# Design review: a minibinder for a DUF6980 domain-containing protein

The target was a DUF6980 domain-containing protein from the Bacteroidota/Chlorobiota group.

Target sequence: MTFEEFKILHQKFTSELNGNVKWNDPDYNKYIAVIQENKEFHEWTLKKKFRENKFVTESICCLQMADKIFESLDRKGNIKYGDVDVVINKWNDGTHGIPIHDGGTSIIEINFCPWCGQNLTDKKASR

Starting binder sequence: SRREIYEALRRLHAFLRERLQQAYNRVMAAIEEAGEELGLEEEAERVLDRVEAGFVSTRMRLDDFFLDLMGRFRN

Predicted structure:
Amino acid sequence: MTFEEFKILHQKFTSELNGNVKWNDPDYNKYIAVIQENKEFHEWTLKKKFRENKFVTESICCLQMADKIFESLDRKGNIKYGDVDVVINKWNDGTHGIPIHDGGTSIIEINFCPWCGQNLTDKKASR
Amino acid sequence: SRREIYEALRRLHAFLRERLQQAYNRVMAAIEEAGEELGLEEEAERVLDRVEAGFVSTRMRLDDFFLDLMGRFRN
């Protein structure tokens, strides 16, 4: 599958028009298989999502970290404390933490990215 | 190992997709058969459309869940 073909399928299955997708749509299984196996195409979908939502990722070590931080925030950029989708956040001082779902704001600070392995306590990732 | 977990998740995803396919086939066939038996084919078609949309939505959620989960172990 070419990148141009993939972009068409991505639009088809992620737009608000996807409510009319049929079970036997011949392109759906192709789309899922490609996005699961092709890292570059999957990363393109994440970058597109971040760009469209004006989510800044330059100080974040990798796209997987960025995605989990993104999914942990509401539309105003605040952590959705108590929501089951909250996994991880990065604060302005460079601290990365996993919120504890105890009804408060407690965190478990982490020192290494679970996805890319980058040391999060070294010299700040800021440019 | 991370590779072994990735492959286990891939197999689990395929298993759950197959079970969902079987459920879809059985439910859709049962509704279609009932509509034919009762002479309510037009009503059955409306039900089939709604049920199919629910199955499509469920499959998308399943696939999104495994895309996310497997991504934790791909690298």
């Amino acid at each position: 599958m070419t990148f141009e073909e993939f972009k068409i399928l991505h639009q088809k299955f992620t737009s608000e028009l996807n409510g009319n997708v049929k079970w036997n749509d011949p392109d759906y299984n192709k789309y899922i298989a490609v996005i699961q196996e092709n890292k570059e195409f999957h990363e393109w979908t994440l970058k597109k999502k971040f760009r469209e939502n004006k989510f800044v990722t330059e100080s974040i070590c990798c796209l997987q970290m960025a995605d989990k931080i993104f999914e942990s925030l509401d539309r105003k950029g605040n952590i959705k404390y108590g929501d089951v989708d909250v996994v991880i956040n990065k604060w302005n001082d460079g601290t990365h933490g996993i919120p504890i779902h105890d009804g408060g704001t407690s965190i478990i600070e982490i020192n290494f990215c679970p996805w890319c392995g980058q040391n999060l306590t070294d010299k700040k990732a800021s440019r | 190992s991370r590779r072994e977990i990735y492959e286990a998740l891939r197999r689990l995803h395929a298993f759950l997709r197959e079970r969902l396919q079987q459920a879809y086939n059985r439910v859709m066939a049962a509704i279609e058969e009932a509509g034919e038996e009762l002479g309510l084919e037009e009503e059955a078609e409306r039900v089939l459309d709604r049920v199919e949309a629910g199955f499509v939505s469920t499959r998308m959620r399943l696939d999104d869940f495994f895309l996310d989960l497997m991504g934790r172990f791909r690298n």

All structures were computed, and every effect on binding was judged from the predicted interface rather than measured.

## Helix 1 and the target's polar side chains

The first mutant carried His13→Gln in binder helix 1, where the histidine had hydrogen-bonded to target Gln36. The prediction was that recognition of the target would improve with this mutation, and the mutant became the parent sequence. Gln13 kept the same hydrogen bond, while binder Met70 settled against target Gln36, binder Arg74 bonded to the backbone of target Ile35, and binder Met60 traded target Val21 for Phe13. A flexible amide may have met Gln36 in a geometry that let the rest of the binder seat better.

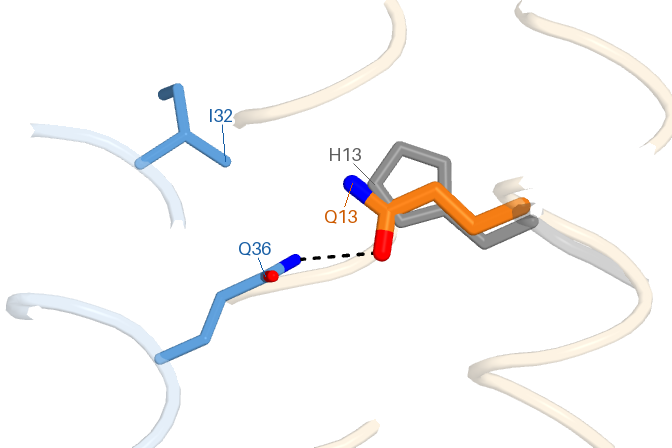
His13→Gln beside target Ile32 and Gln36, with the old side chain in gray, the new one in orange and target residues in blue. These views use one predicted model apiece and draw its polar contacts as dashes; the description keeps to bonds found in a majority of the models.

Arg10→Lys/Leu20→Ile changed two helix 1 residues, the first salt-bridged to target Glu37 and the second resting on target Trp23. This form of the binder was predicted to grip the target about as tightly as the parent sequence, which was retained. Lys10 preserved the salt bridge and Ile20 the packing, suggesting that charge at one site and hydrophobicity at the other mattered more than exact shape.

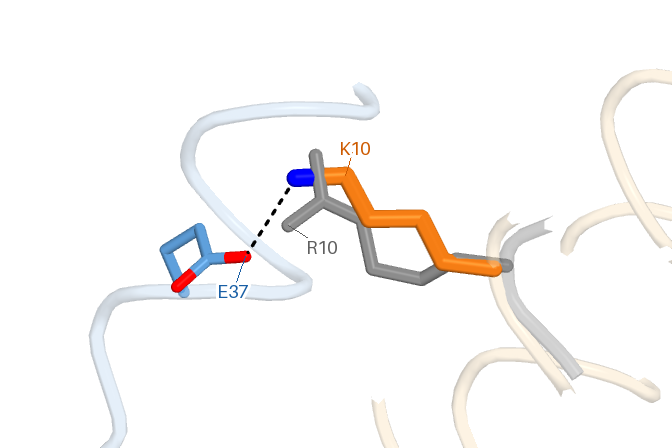
Arg10→Lys with target Glu37.

Arg17→Lys replaced a helix 1 arginine that hydrogen-bonded to target Asn29. Relative to the parent sequence, the modelled mutant probably bound worse, and it was dropped. Lys17 only grazed target Ile32. Binder Arg59 left the backbone of target Trp23 for target Asn24 and Asn29, and binder Glu52 and Met60 lost their packing against target Lys22 and Phe13, respectively. This wider rearrangement may have cost more than the missing bond at position 17.

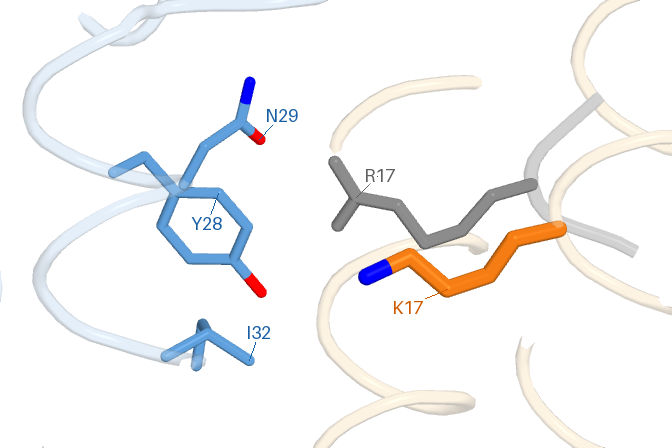
Arg17→Lys among target Tyr28, Asn29 and Ile32.

## Both helices, from target Trp23 to Trp115

In Tyr6→Leu/Asp68→Tyr, the helix 1 tyrosine had bonded to the backbone of target Gln36, and the helix 2 aspartate had paired with target Lys68 while lying near the like-charged target Asp67. Following these mutations, the complex was predicted to be less stable, and neither was kept. Leu6 made no lasting contact. Tyr68 lay against target Pro114 and Trp115, while binder Arg72 lost its packing on that tryptophan and binder Met60 came away from target Phe13. Either the loss of a ring at position 6 or the added bulk at 68 could have been responsible.

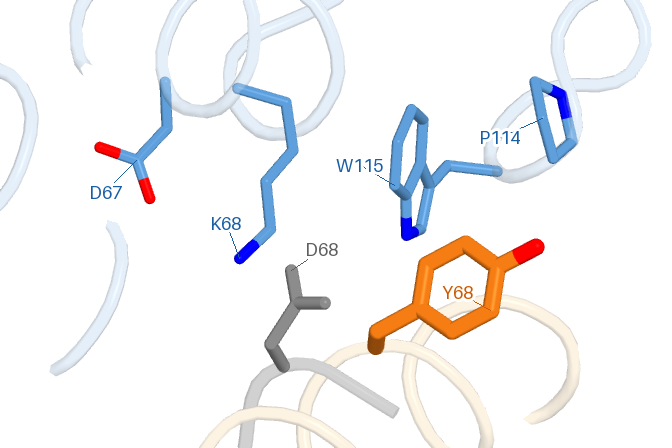
Asp68→Tyr with target Asp67, Lys68, Pro114 and Trp115.

Glu52→Ala/Arg59→Gln/Asp63→Thr altered one face of helix 2. Glu52 had formed a salt bridge with target Lys22, both Glu52 and Arg59 had bonded to the backbone of target Trp23, and Arg59 had lain against target Trp23 and Tyr28. Asp63 had hydrogen-bonded to that tyrosine and touched target Ile32. On the prediction alone, this mutant might well have bound far less tightly than the parent sequence, and it was discarded. It could not be placed reliably on the target, so its contacts were unknown. Changing so many polar groups around the two target rings plausibly removed interactions that fixed the binder's position.

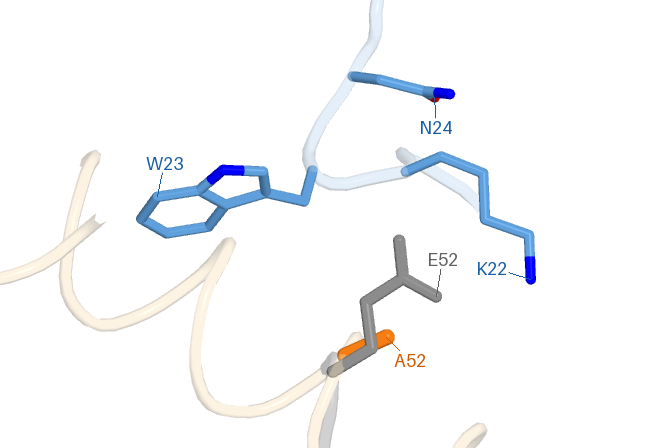
Glu52→Ala near target Lys22, Trp23 and Asn24, with the mutant laid onto the parent's pose.

Tyr24→Met/Phe55→Leu/Leu67→Gln replaced two aromatic residues, one from each helix, that leaned on target Trp23, along with a helix 2 leucine nestled against target Ile35, Gln36 and His42. Were these mutations made, recognition was expected to deteriorate sharply, so the parent sequence stood. No trustworthy binding arrangement emerged. The mutant had probably weakened two separate packing sites, giving up broad rings at one and adding a polar amide at the other, although the share of each mutation could not be told.

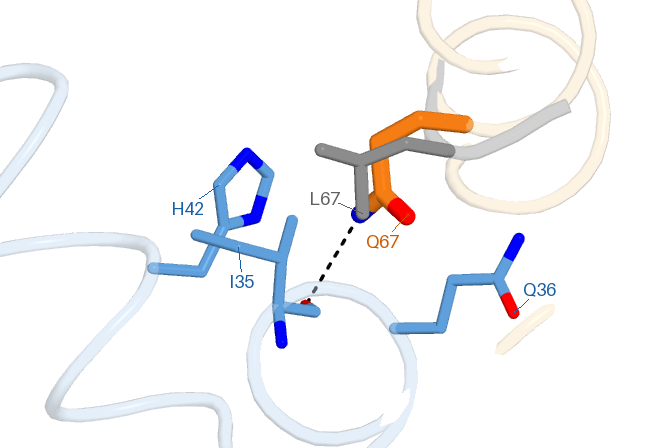
Leu67→Gln with target Ile35, Gln36 and His42.

Tyr6→Phe/Glu52→Asp/Thr58→Ile involved the tyrosine bonded to the backbone of target Gln36, the glutamate engaging target Lys22 and Trp23, and a helix 2 threonine with no regular partner on the target. This form was computed to grip more tightly and became the parent sequence. Phe6 brushed target Gln36 and Glu37, and Ile58 made no lasting contact. Asp52 gave up the salt bridge but kept its packing and its bond to the target Trp23 backbone. The contacts did not explain the gain, though they suggested that the tyrosine hydroxyl and this salt bridge were dispensable.

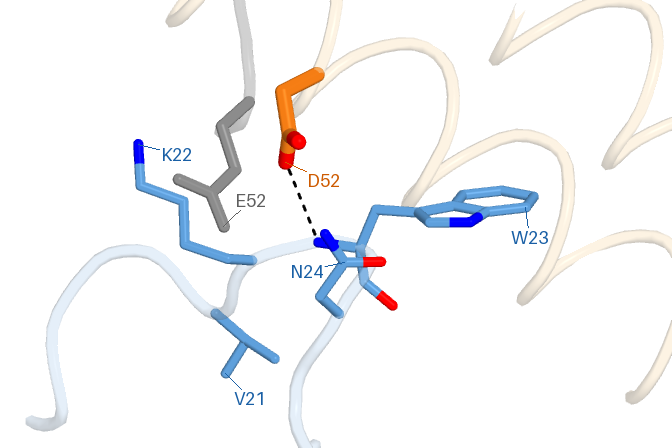
Glu52→Asp beside target Val21, Lys22, Trp23 and Asn24.

Phe6→Tyr/Met70→Gln added a hydroxyl to the ring skimming target Gln36 and Glu37, and replaced a helix 2 methionine packed against Gln36. With both in place, the modelled complex was less stable, and the pair was set aside. Gln70 hydrogen-bonded to target Gln36, which Tyr6 hardly reached. Binder Arg74 shifted its backbone bond from target Gln36 to Ile35, and binder Leu67 lost contact with target His42. An exposed hydrogen bond competes with water and may have been a poor exchange for methionine packing, but the tyrosine could also have contributed.

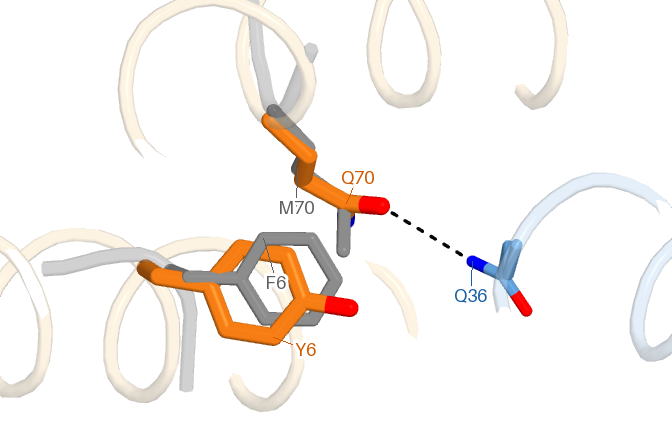
Phe6→Tyr/Met70→Gln around target Gln36, with the old binder laid onto the new pose.

## Along helix 2 and into the C-terminal loop

Asp68→Thr removed the binder carboxylate that paired with target Lys68. Taken alone, this mutation might well have tightened binding, according to the prediction, and it was carried forward. Thr68 hydrogen-bonded to target Lys68, packed against both it and target Trp115, and bonded to the tryptophan through its own backbone. Binder Asp64 took over the salt bridge. A small, neutral, polar side chain apparently suited a patch that mixed charged and aromatic groups.

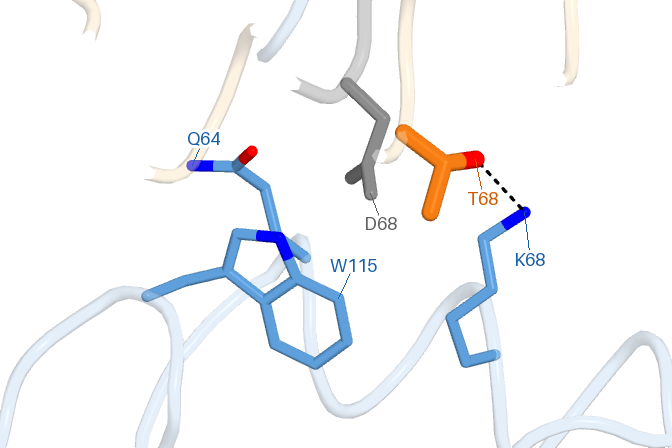
Asp68→Thr with target Gln64, Lys68 and Trp115.

Val56→Leu/Arg59→Met changed the middle of helix 2. The valine had touched target Lys22 and Trp23, while the arginine had packed against target Trp23 and Tyr28 and bonded to the tryptophan's backbone. Recognition was predicted to deteriorate should these mutations be made, and they were not adopted. Leu56 contacted target Val21 instead, and Met59 kept the ring packing without the hydrogen bond. Binder Asp52 also lost its hold on target Trp23, and binder Asp49 its salt bridge to target Lys22. Extra bulk at 56, a missing donor at 59, or both may have loosened the fit to this target loop.

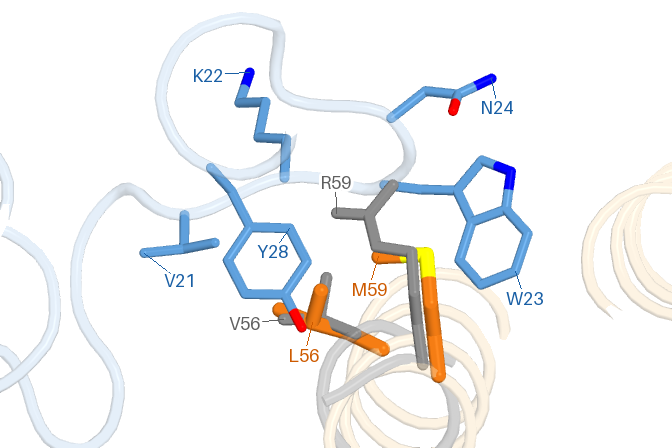
Val56→Leu/Arg59→Met against target Val21, Lys22, Trp23, Asn24 and Tyr28.

Asp49→Tyr/Arg74→Gln affected two distant sites. Asp49 in helix 2 had paired with target Lys22, while Arg74 in the C-terminal loop had bonded to target His42 and the backbones of Ile35 and Gln36, lying against Glu37 and Lys39. Compared with the parent sequence, the modelled mutant probably bound better, and both mutations were kept. Tyr49 only skimmed target Asn20 and Lys22. Gln74 retained the arginine's hydrogen bonds and added one to target Gln64, which the backbone of binder Gly71 also engaged. Binder Phe6 packed against target Gln36, although binder Asp64 lost its salt bridge. A neutral amide plausibly fitted better beside the positive target Lys39, but neither mutation was tested alone.

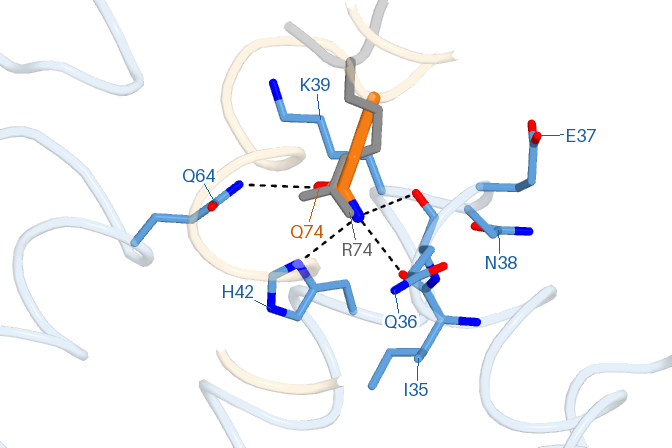
Arg74→Gln among target Ile35, Gln36, Glu37, Asn38, Lys39, His42 and Gln64.

## The rim and centre of the interface

Arg3→Asn replaced an arginine near the start of helix 1 that formed a salt bridge with target Glu37. After this mutation, the complex was computed to be much less stable, and the arginine stayed. Asn3 found no lasting partner, binder Phe6 lifted off target Gln36 and Glu37, and binder Gln74 lost its packing on target Lys39. Contacts gained from binder Asp64 to target Lys68 and from binder Arg72 to target Pro114 did not compensate. The long, positive side chain probably held this end of the helix against the target.

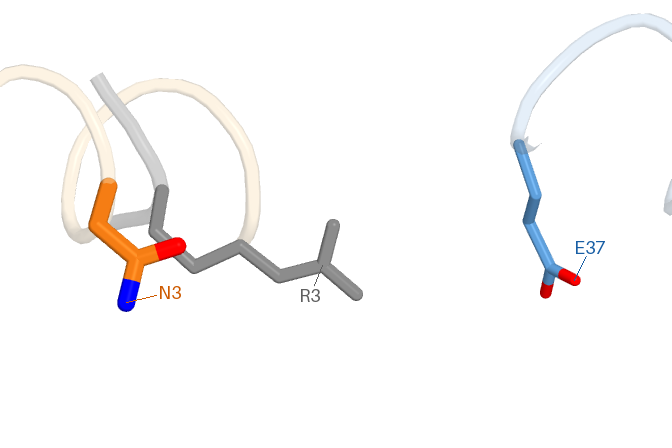
Arg3→Asn with target Glu37.

Tyr49→His exchanged the helix 2 ring that lightly touched target Asn20 and Lys22. By itself, in the prediction, this mutant might well have bound about as tightly as the parent sequence, so Tyr49 remained. His49 formed a hydrogen bond to target Lys22. A bond to a flexible lysine at the edge of the interface was presumably worth little.

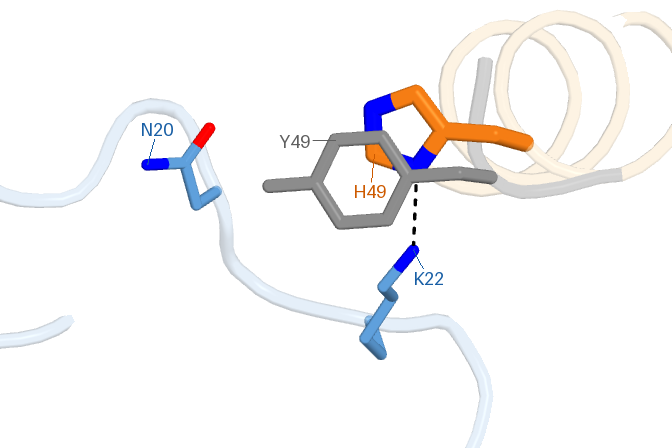
Tyr49→His beside target Asn20 and Lys22.

Asp63→Ser shortened the helix 2 residue that hydrogen-bonded to target Tyr28 and packed against Tyr28 and Ile32. If this mutation were made, recognition was expected to deteriorate greatly, and it was rejected. The binder no longer had a dependable predicted position on the target. Serine probably lacked the reach or charge to hold the tyrosine as the carboxylate had. The loss of Asp63 might therefore have been enough to explain the earlier triple mutant containing Asp63→Thr.

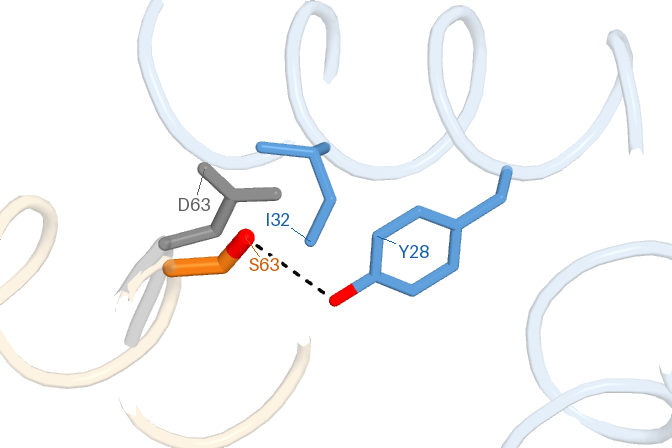
Asp63→Ser with target Tyr28 and Ile32.

Arg17→Ile put a branched hydrophobic residue in place of the helix 1 arginine bonded to target Asn29. The resulting binder was predicted to grip about as tightly, and the parent sequence was left unchanged. Ile17 had no persistent contact, but binder Arg59 moved from the target Trp23 backbone to Asn29, and binder Val56 and Met60 gained packing on target Val21. The bond from position 17 thus seemed replaceable. Lysine there had come with a loss of helix 2 packing and isoleucine with a gain, which might account for their different outcomes.

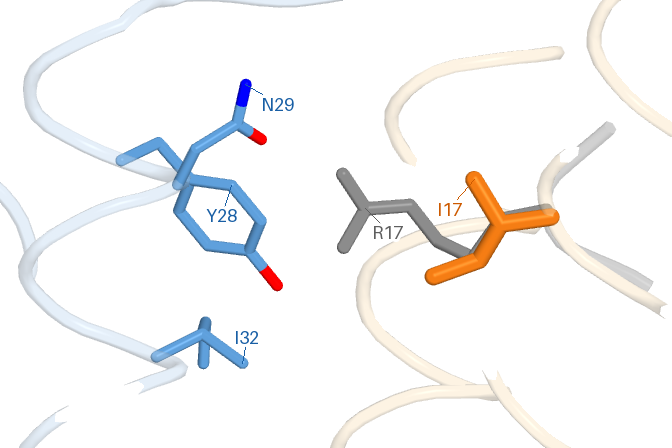
Arg17→Ile among target Tyr28, Asn29 and Ile32.

Gly71→Ala added a methyl group at the end of helix 2, where the glycine backbone bonded to target Gln64. Against the parent sequence, the computed binding was probably about the same, and the glycine was kept. Ala71 made glancing contact with target His42, Gln64 and Trp115. Binder Gln74 lost its bond to target Gln64, while binder Arg72 gained one to the backbone of target Pro114, so small gains and losses may have cancelled.

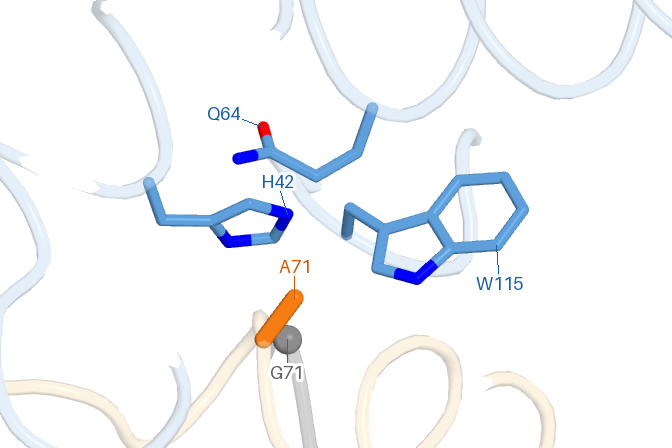
Gly71→Ala near target His42, Gln64 and Trp115.

Gln13→His returned the starting residue to helix 1, in place of the glutamine bonded to target Gln36. Following this mutation, the predicted complex was far less stable, and Gln13 was retained. His13 still made the hydrogen bond, and the only other change was new packing of binder Val56 on target Val21, so the contacts did not account for the drop. The result nevertheless agreed with the first mutant: glutamine was preferred to histidine in two different backgrounds.

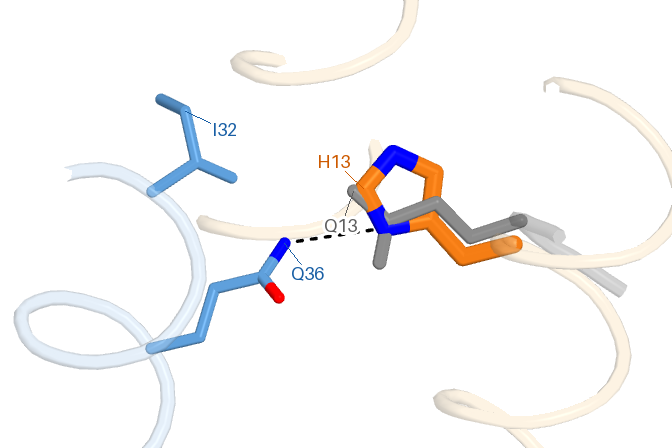
Gln13→His beside target Ile32 and Gln36.

## The whole interface

The best design carried Tyr6→Phe/His13→Gln/Asp49→Tyr/Glu52→Asp/Thr58→Ile/Asp68→Thr/Arg74→Gln. It was predicted to bind far better than the starting sequence, and its interface was modelled with confidence.

Best binder sequence: SRREIFEALRRLQAFLRERLQQAYNRVMAAIEEAGEELGLEEEAERVLYRVDAGFVSIRMRLDDFFLTLMGRFQN

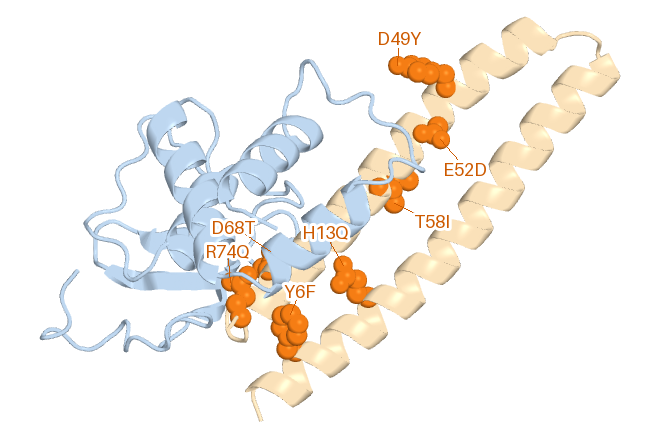
The whole complex, with the target in pale blue, the binder in pale orange and side chains that differ from the start as orange spheres.

The clearest preferences came from single mutations. The predictions favored a long, positive side chain at binder position 3 facing target Glu37, glutamine at 13 facing target Gln36, aspartate at 63 against target Tyr28, and a small, neutral threonine at 68 beside target Lys68 and Trp115. They disfavored asparagine at 3, histidine at 13, lysine at 17 and serine at 63.

Combined mutations gave less certain guidance. Around target Trp23, the predictions favored keeping the binder's aromatic Tyr24 and Phe55, compact Val56, and hydrogen-bonding Asp52 and Arg59. Along target Ile35 to His42, they favored nonpolar packing from binder Phe6, Leu67 and Met70, with the amide of Gln74 reaching the target backbone. Mutants that included larger residues at binder positions 56 or 68, or polar ones at 67 or 70, were all predicted to bind worse. Binder positions 10, 20, 49 and 71 tolerated the modest changes tried, and position 17 accepted isoleucine, so these appeared to offer the most room for variation.